Biochemist: A proline, tucked with a methionine between two cysteines, is the landmark of this site on a glutaredoxin domain-containing protein from Magnoliopsida.

The target sequence is: MAERVSRLSTEKAVVIFTTSQCPMCHTVSSLFSELGVCAAVHELDKDPRGREMERELARRLGRVPPVPAVFIGGKLVGSTDRVMSLHLAGNLVPMLKGAGAIWL

The starting minibinder, 86 residues long, is: NLREVLRWFEEFQRFMSKMIPKLIKRAEELIKRGELSFLQRLKRMFFSEMDFWENWLVRQLKRLGASKREIRRVKRIFRRFRRLVA

Predicted structure:
């Protein structure tokens, strides 16, 4: 199951694992949209292996619910609070540039 | 269900409690650098998300039969968040 999470997380420069009923996922998506990032979004509740993927993400993040789970450049960054903290510290945009998610 | 909605609200409250001090510190840095346009956009993003969250929470609470008192409590919390971000 770690292989499915790993494969999907490298699909694009930014990959977000969500559920269809996650208001916090709206918050993180709005941040990336403001930055001009086209993220790949995977809804766990619509994936036939979503429960297994949810358990793996919860193990790696150390939290439940494990959504949103944000990968940048194939590396797990964290959830909404971690991503916003990076942005407020001025560190998110350089990370996105390094992953090829944005230019300029 | 109501329990799940309230869990998401608790998560947002924790998020805002963590982010507001960081936003204030970042705002001080941006003001010193004269990057007021960036600061304005950053604040607008926070207000837009607070609007989304308040509207979503109130709608869910009404649908699930929450009391008018609980809805007023939610609105008071968001009024405080907006005051702190302003």
């Amino acid at each position: 199951m770690a292989e499915r999470v790993s494969r999907l997380s490298t699909e694009k420069a930014v990959v977000i694992f969500t559920t269809s009923q996650c208001p916090m996922c709206h918050t993180v998506s709005s941040l990336f949209s403001e930055l001009g990032v086209c993220a790949a979004v995977h809804e766990l509740d619509k994936d036939p292996r979503g429960r297994e993927m949810e358990r793996e993400l919860a193990r790696r993040l150390g939290r439940v619910p494990p959504v949103p789970a944000v990968f940048i450049g194939g590396k797990l960054v964290g959830s909404t609070d971690r991503v916003m903290s990076l942005h407020l510290a001025g560190n998110l945009v350089p990370m996105l540039k390094g992953a090829g998610a944005i230019w300029l | 269900n109501l329990r799940e909605v309230l869990r998401w609200f608790e998560e947002f409250q924790r998020f805002m409690s963590k982010m507001i001090p960081k936003l204030i510190k970042r705002a001080e840095e941006l003001i010193k650098r004269g990057e007021l346009s960036f600061l304005q956009r950053l604040k607008r993003m926070f207000f837009s998300e607070m609007d989304f969250w308040e509207n979503w929470l109130v709608r869910q609470l009404k649908r699930l039969g929450a009391s008018k008192r609980e809805i007023r409590r939610v609105k008071r919390i968001f009024r405080r968040f907006r005051r702190l971000v302003a």

How do the two meet?

Structural biologist: Every structure and outcome here is a computed prediction, with nothing measured at the bench. The binder lays its first two helices across a surface running from that proline, Pro23, and its neighbour Met24, past Thr27 and Met84, to Leu88. Each trial is compared with the template, meaning the best design so far.

Biochemist: The first trial combines E11D, R26K and R41E. What happens?

Structural biologist: Predicted binding is greatly reduced, so the starting design remains the template. There, on the binder's first helix, Glu11 forms a salt bridge with target Arg63, while Arg26 rests against target Leu88 and hydrogen-bonds to its backbone. Arg41, on the second helix, grazes target Glu34.

The variant cannot be placed reliably, so its contacts are unknown. The shorter side chains may fall short of their partners, and the new glutamate may repel Glu34, but these effects cannot be separated.

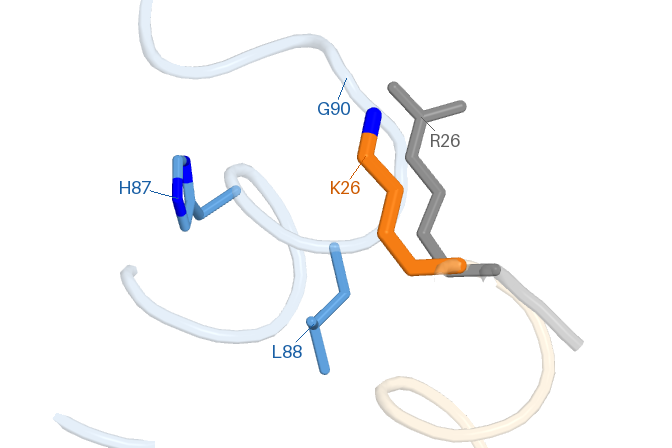
R26K near target His87, Leu88 and Gly90, with the old side chain in gray, the new one in orange and target residues in blue. Each close-up shows one of several predicted models, with close polar atoms joined by dashes; a bond that most other predictions lack is treated as absent in the text.

Biochemist: What about E11V alone?

Structural biologist: That leaves predicted binding essentially unchanged, and the change is not kept. Valine gives up the salt bridge to target Arg63 and only brushes target Met24, while nearby binder rings shift their contacts. The salt bridge appears dispensable, as exposed charge pairs often are when water competes for them.

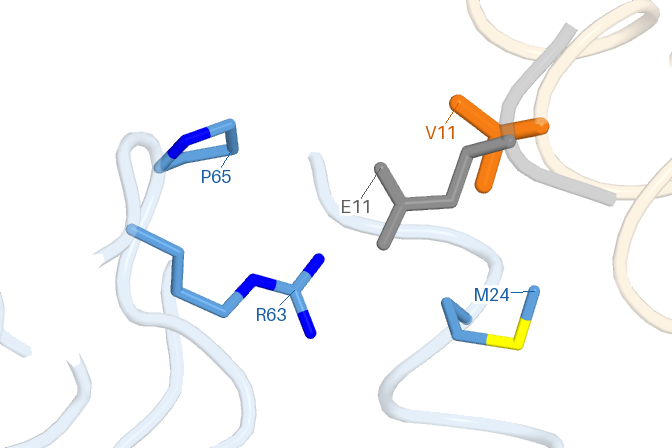
E11V beside target Met24, Arg63 and Pro65.

Biochemist: How do F15S, K22Y and L42M fare together?

Structural biologist: They sharply reduce predicted binding and are dropped. In the template, the first helix's Phe15 sits against target Thr27, Thr80, Asp81 and Met84. Binder Lys22, farther along, lies on target Ser85 and Leu88, and the second helix's Leu42 also meets Leu88. No dependable arrangement emerges for the variant. Trading a central ring for a small serine could leave a hollow, though the other changes may contribute.

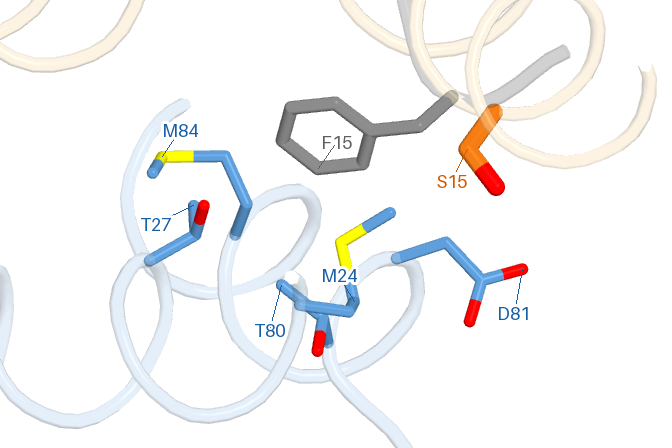
F15S among target Met24, Thr27, Thr80, Asp81 and Met84.

Biochemist: And F15N by itself?

Structural biologist: Predicted binding is again greatly reduced, and the template stands. This time a single change is enough to leave the binder's position uncertain. Asparagine is small and polar, so it probably cannot replace the broad nonpolar face that phenylalanine offers to target Met84 and the neighbouring threonines.

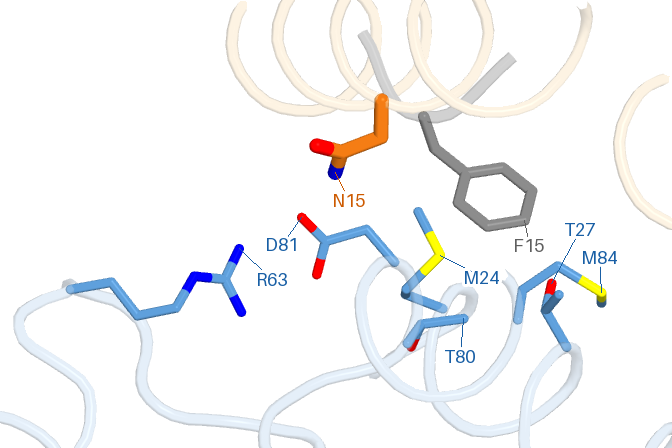
F15N with target Met24, Thr27, Arg63, Thr80, Asp81 and Met84.

Biochemist: What does L23A do?

Structural biologist: It reduces predicted binding, so leucine stays. Alanine at this first-helix position still touches target Leu88, but binder Lys22 loses its contact with target Ser85, and binder Phe46 parts from target Met84. The larger leucine may support the packing of both helices at this end of the site.

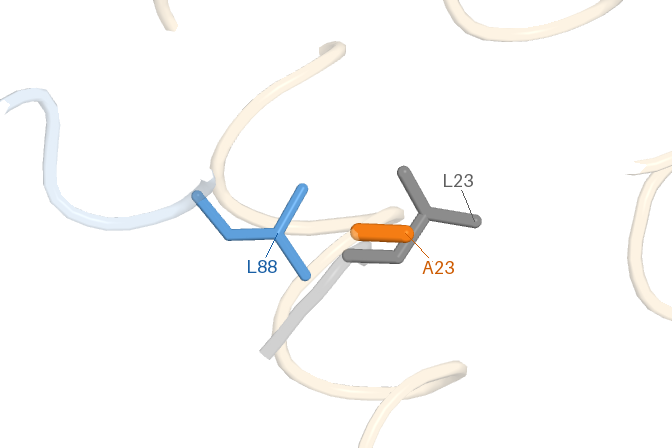
L23A next to target Leu88.

Biochemist: What is the outcome of F15Y?

Structural biologist: Predicted binding is reduced, and the change is set aside. Tyrosine keeps target Thr80, Asp81 and Met84 as neighbours but exchanges Thr27 for Met24. Elsewhere, binder Met19 loses target Leu88, although binder Lys22 gains a hydrogen bond to target Ser85. My inference is that the added hydroxyl fits poorly in this spot and nudges the helix.

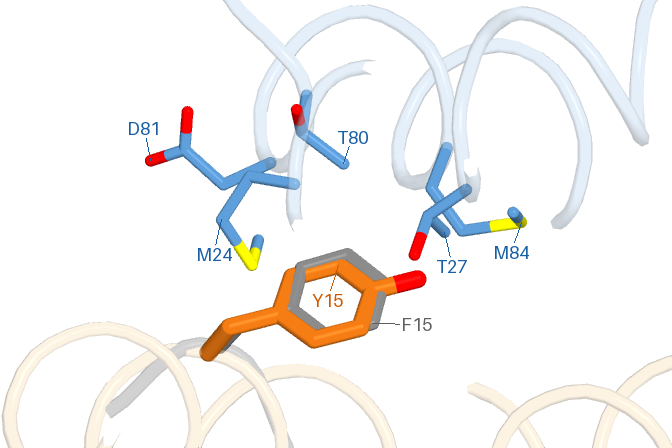
F15Y among target Met24, Thr27, Thr80, Asp81 and Met84.

Biochemist: And the same substitution one turn earlier, F12Y?

Structural biologist: Here predicted binding is about the same, and the template keeps phenylalanine. Either ring leans on target Met24, which binder Phe15 now touches too. Position 12 seems to have more room for a hydroxyl than position 15, without profiting from it.

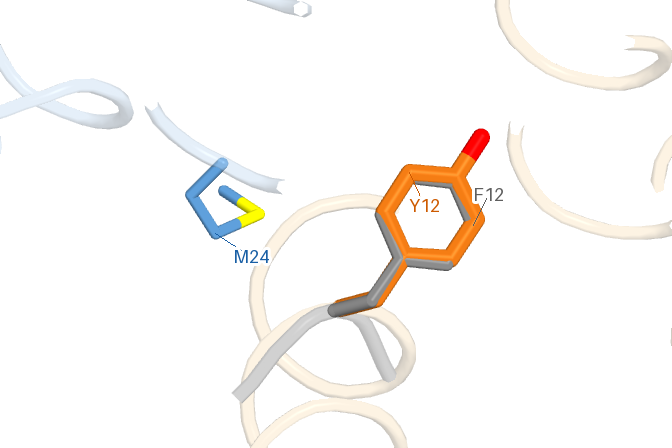
F12Y beside target Met24.

Biochemist: On the second helix, what comes of W56F?

Structural biologist: Predicted binding is improved, and this variant becomes the template. Phenylalanine lies against target Pro23 as tryptophan does, a familiar pairing of an aromatic face with a proline ring. The contact differences are elsewhere. Binder Trp8 gains target Gln21 and leaves Cys22, Met24 and Pro65, while binder Phe15 gains Met24.

The smaller ring may let the helices settle better around the proline. The new Phe15 contact is unlikely to be the whole explanation, since it also appears with E11V and F12Y.

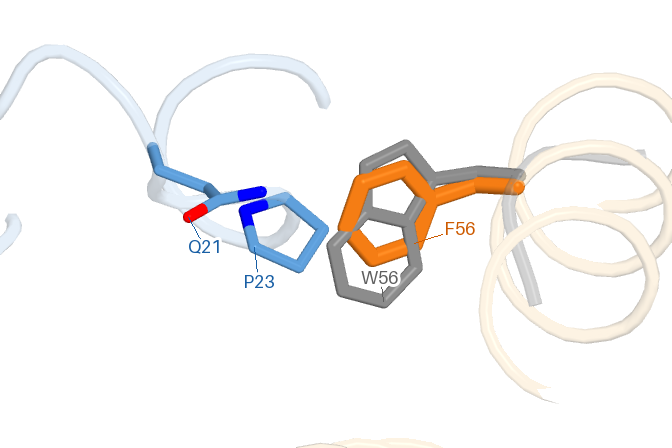
W56F with target Gln21 and Pro23.

Biochemist: How does F15T compare with that template?

Structural biologist: It shows reduced predicted binding and is not carried forward. Threonine retains target Met24 but loses Thr27, Thr80, Asp81 and Met84. Binder Met45 and Phe46 also come away from Met84. Taken with asparagine and tyrosine, this suggests that the position needs both bulk and a wholly nonpolar side chain.

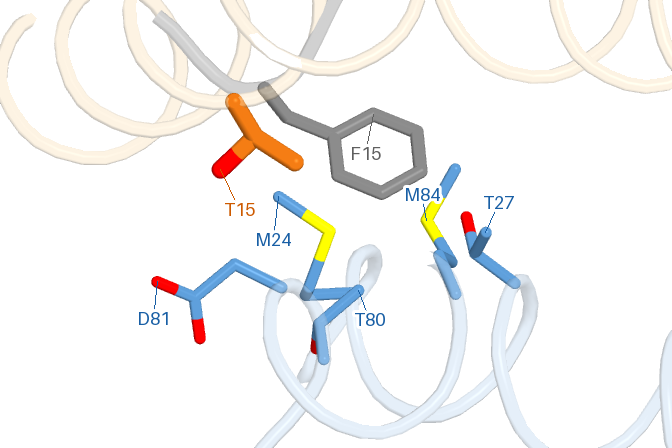
F15T among target Met24, Thr27, Thr80, Asp81 and Met84.

Biochemist: What happens with F52Y?

Structural biologist: Predicted binding holds roughly steady, so the template stays. Both rings at this second-helix position contact target Pro23 and His26. The shared aromatic ring presumably does the work, and the hydroxyl finds no new partner.

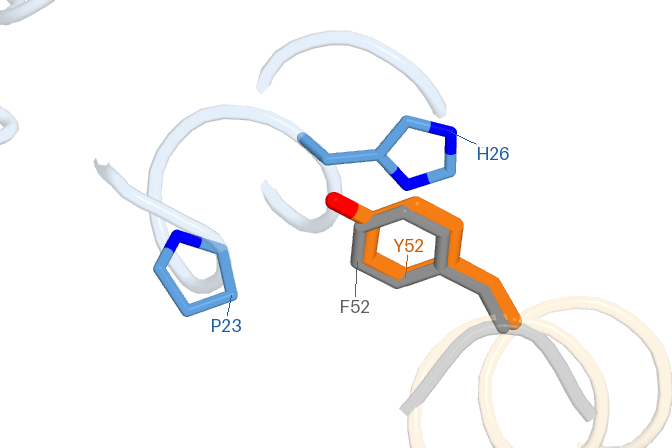
F52Y beside target Pro23 and His26.

Biochemist: Suppose L42F, E49Q and F52Y come together?

Structural biologist: There is no appreciable change in predicted binding, and none is adopted. Binder Phe42 reaches target His87 as well as Leu88. On the same helix, Glu49 hydrogen-bonds to target His26, Thr27 and Ser30 in the template, whereas glutamine holds only Thr27. Binder Tyr52 keeps His26 but loses Pro23.

The first helix gains hydrogen bonds to target Ser85 and the backbone of Ala89, while shedding some packing on Met24 and Thr27. Gains and losses may cancel, or each may matter little.

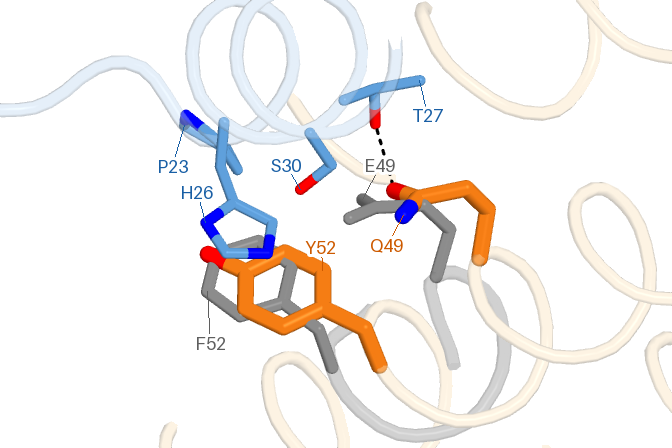
E49Q and F52Y with target Pro23, His26, Thr27 and Ser30.

Biochemist: What does E49I give?

Structural biologist: Predicted binding is effectively unchanged, and the template is retained. Isoleucine gives up the glutamate's hydrogen bonds but still sits against target Thr27, while binder Phe12 loses target Met24. Those bonds may do little more than repay the cost of stripping water from a charged group, so a nonpolar contact with threonine could serve equally well.

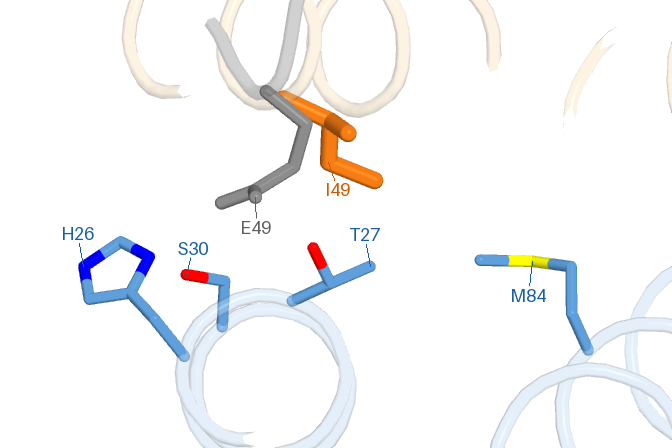
E49I near target His26, Thr27, Ser30 and Met84.

Biochemist: And F52W?

Structural biologist: It too leaves predicted binding about level and is not kept. Tryptophan maintains the contacts with target Pro23 and His26 and adds a hydrogen bond to the histidine. Meanwhile binder Trp8 loses target Gln21, and binder Phe12 loses target Met24. Position 52 appears to accept any of the aromatic rings tried.

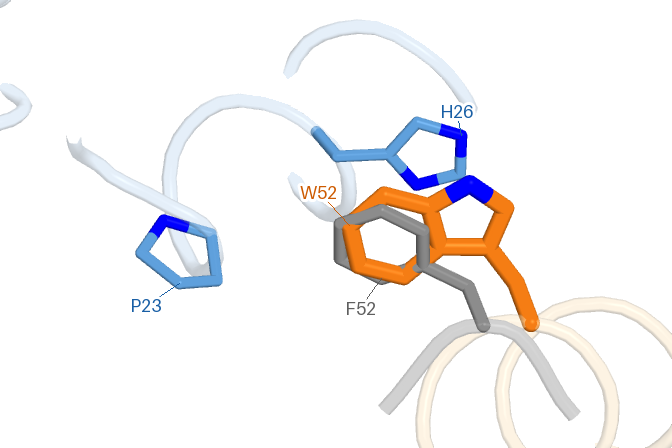
F52W beside target Pro23 and His26.

Biochemist: How does L42I turn out?

Structural biologist: Predicted binding is much the same, so leucine remains. Where leucine rests against target Leu88, isoleucine, which branches closer to the backbone, only skims His87 and Leu88. Close packing from this binder position seems not to be essential.

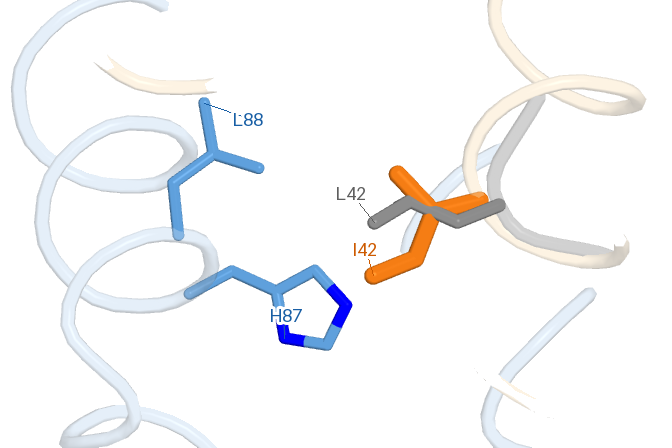
L42I next to target His87 and Leu88.

Biochemist: What about the combination E11K, K18R and L42A?

Structural biologist: The reduction in predicted binding is large, and all three are discarded. In the template, binder Glu11 touches target Met24 and pairs with Arg63, binder Lys18 on the same helix pairs with target Asp81, and binder Leu42 meets target Leu88.

The variant has no trustworthy placement. Lysine at position 11 could repel Arg63, arginine could fit differently against Asp81, and alanine removes nonpolar surface, but this trial cannot tell those explanations apart.

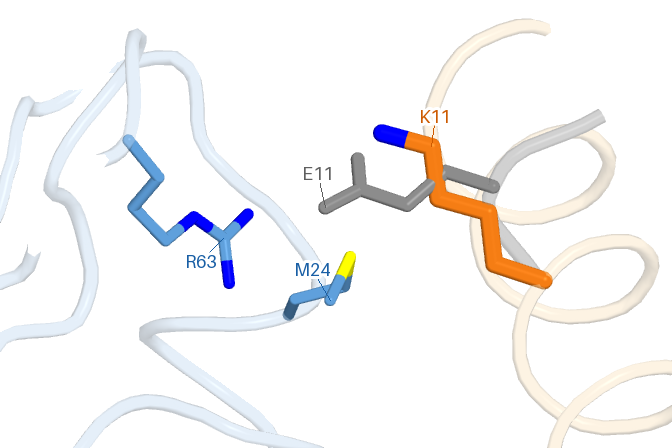
E11K near target Met24 and Arg63.

Biochemist: And E11A on its own?

Structural biologist: Predicted binding is practically unchanged, as is the template. Alanine loses the salt bridge to target Arg63 and makes only glancing contact with Met24. This agrees with the valine result: removing the negative charge is tolerated, although reversing it may be another matter.

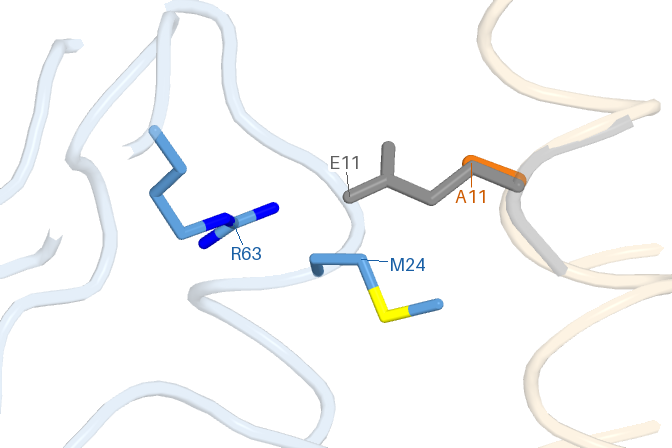
E11A near target Met24 and Arg63.

Biochemist: What follows from K32R, M45F and E49I together?

Structural biologist: They improve predicted binding, and all three enter the template. Neither lysine nor arginine at position 32, on the first helix, touches the target consistently. On the second helix, Met45 contacts target Leu31, Glu34 and Met84, and phenylalanine keeps these while adding Ser30. Binder Ile49 again gives up the hydrogen bonds and stays against target Thr27. Binder Phe12 loses target Met24, and binder Phe15 loses target Thr27 and Asp81.

Since E49I alone makes little difference, one plausible reading is that the rigid ring fills the patch around Leu31 and Met84 better, perhaps helped by a nonpolar neighbour. M45F is never tried alone, however, so the gain belongs to the combination.

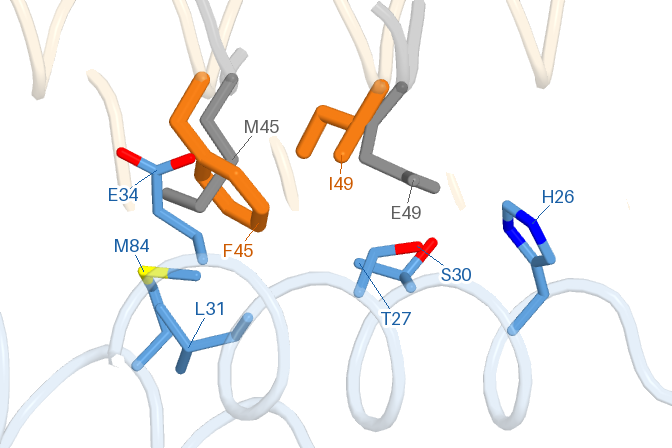
M45F and E49I with target His26, Thr27, Ser30, Leu31, Glu34 and Met84.

Biochemist: Which design is best overall?

Structural biologist: This last template, carrying K32R, M45F, E49I and W56F. Its predicted binding is improved over the start, and its interface is modelled with confidence.

Its sequence is: NLREVLRWFEEFQRFMSKMIPKLIKRAEELIRRGELSFLQRLKRFFFSIMDFWENFLVRQLKRLGASKREIRRVKRIFRRFRRLVA

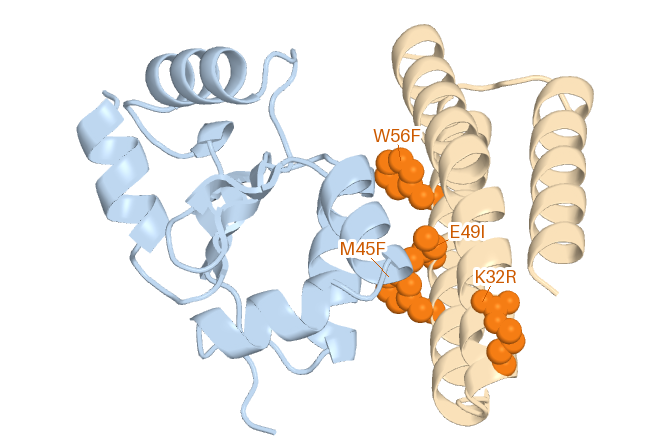
The whole final complex, with the target in pale blue, the binder in pale orange and the side chains that differ from the start as orange spheres.

Biochemist: So what does this target want from a binder?

Structural biologist: The predictions favor a largely nonpolar face rich in aromatic rings. At its centre, binder Phe15 covers target Met24, Thr80 and Met84, with binder Met19 and Phe46 also meeting Met84. Phe45 and Ile49, favored as part of a combination, extend the binder's cover over target Leu31 and Thr27. Around target Pro23 stand binder Trp8, Phe52, Trp53 and Phe56. Phenylalanine is preferred to tryptophan at 56, while 52 accepts phenylalanine, tyrosine or tryptophan. Near target Leu88, binder position 23 does better with leucine than alanine, and 42 tolerates some variation among bulky nonpolar side chains.

At the rim, the final model pairs binder Lys18 with target Asp81 and binder Arg41 with target Glu34, though neither pair is tested alone. The polar contacts of binder Glu11 and Glu49 appear optional. The predictions argue against shrinking Phe15 or making it polar, and against trimming Leu23. More tentatively, since the evidence comes from combined changes, they discourage placing like charges opposite target Arg63 or Glu34.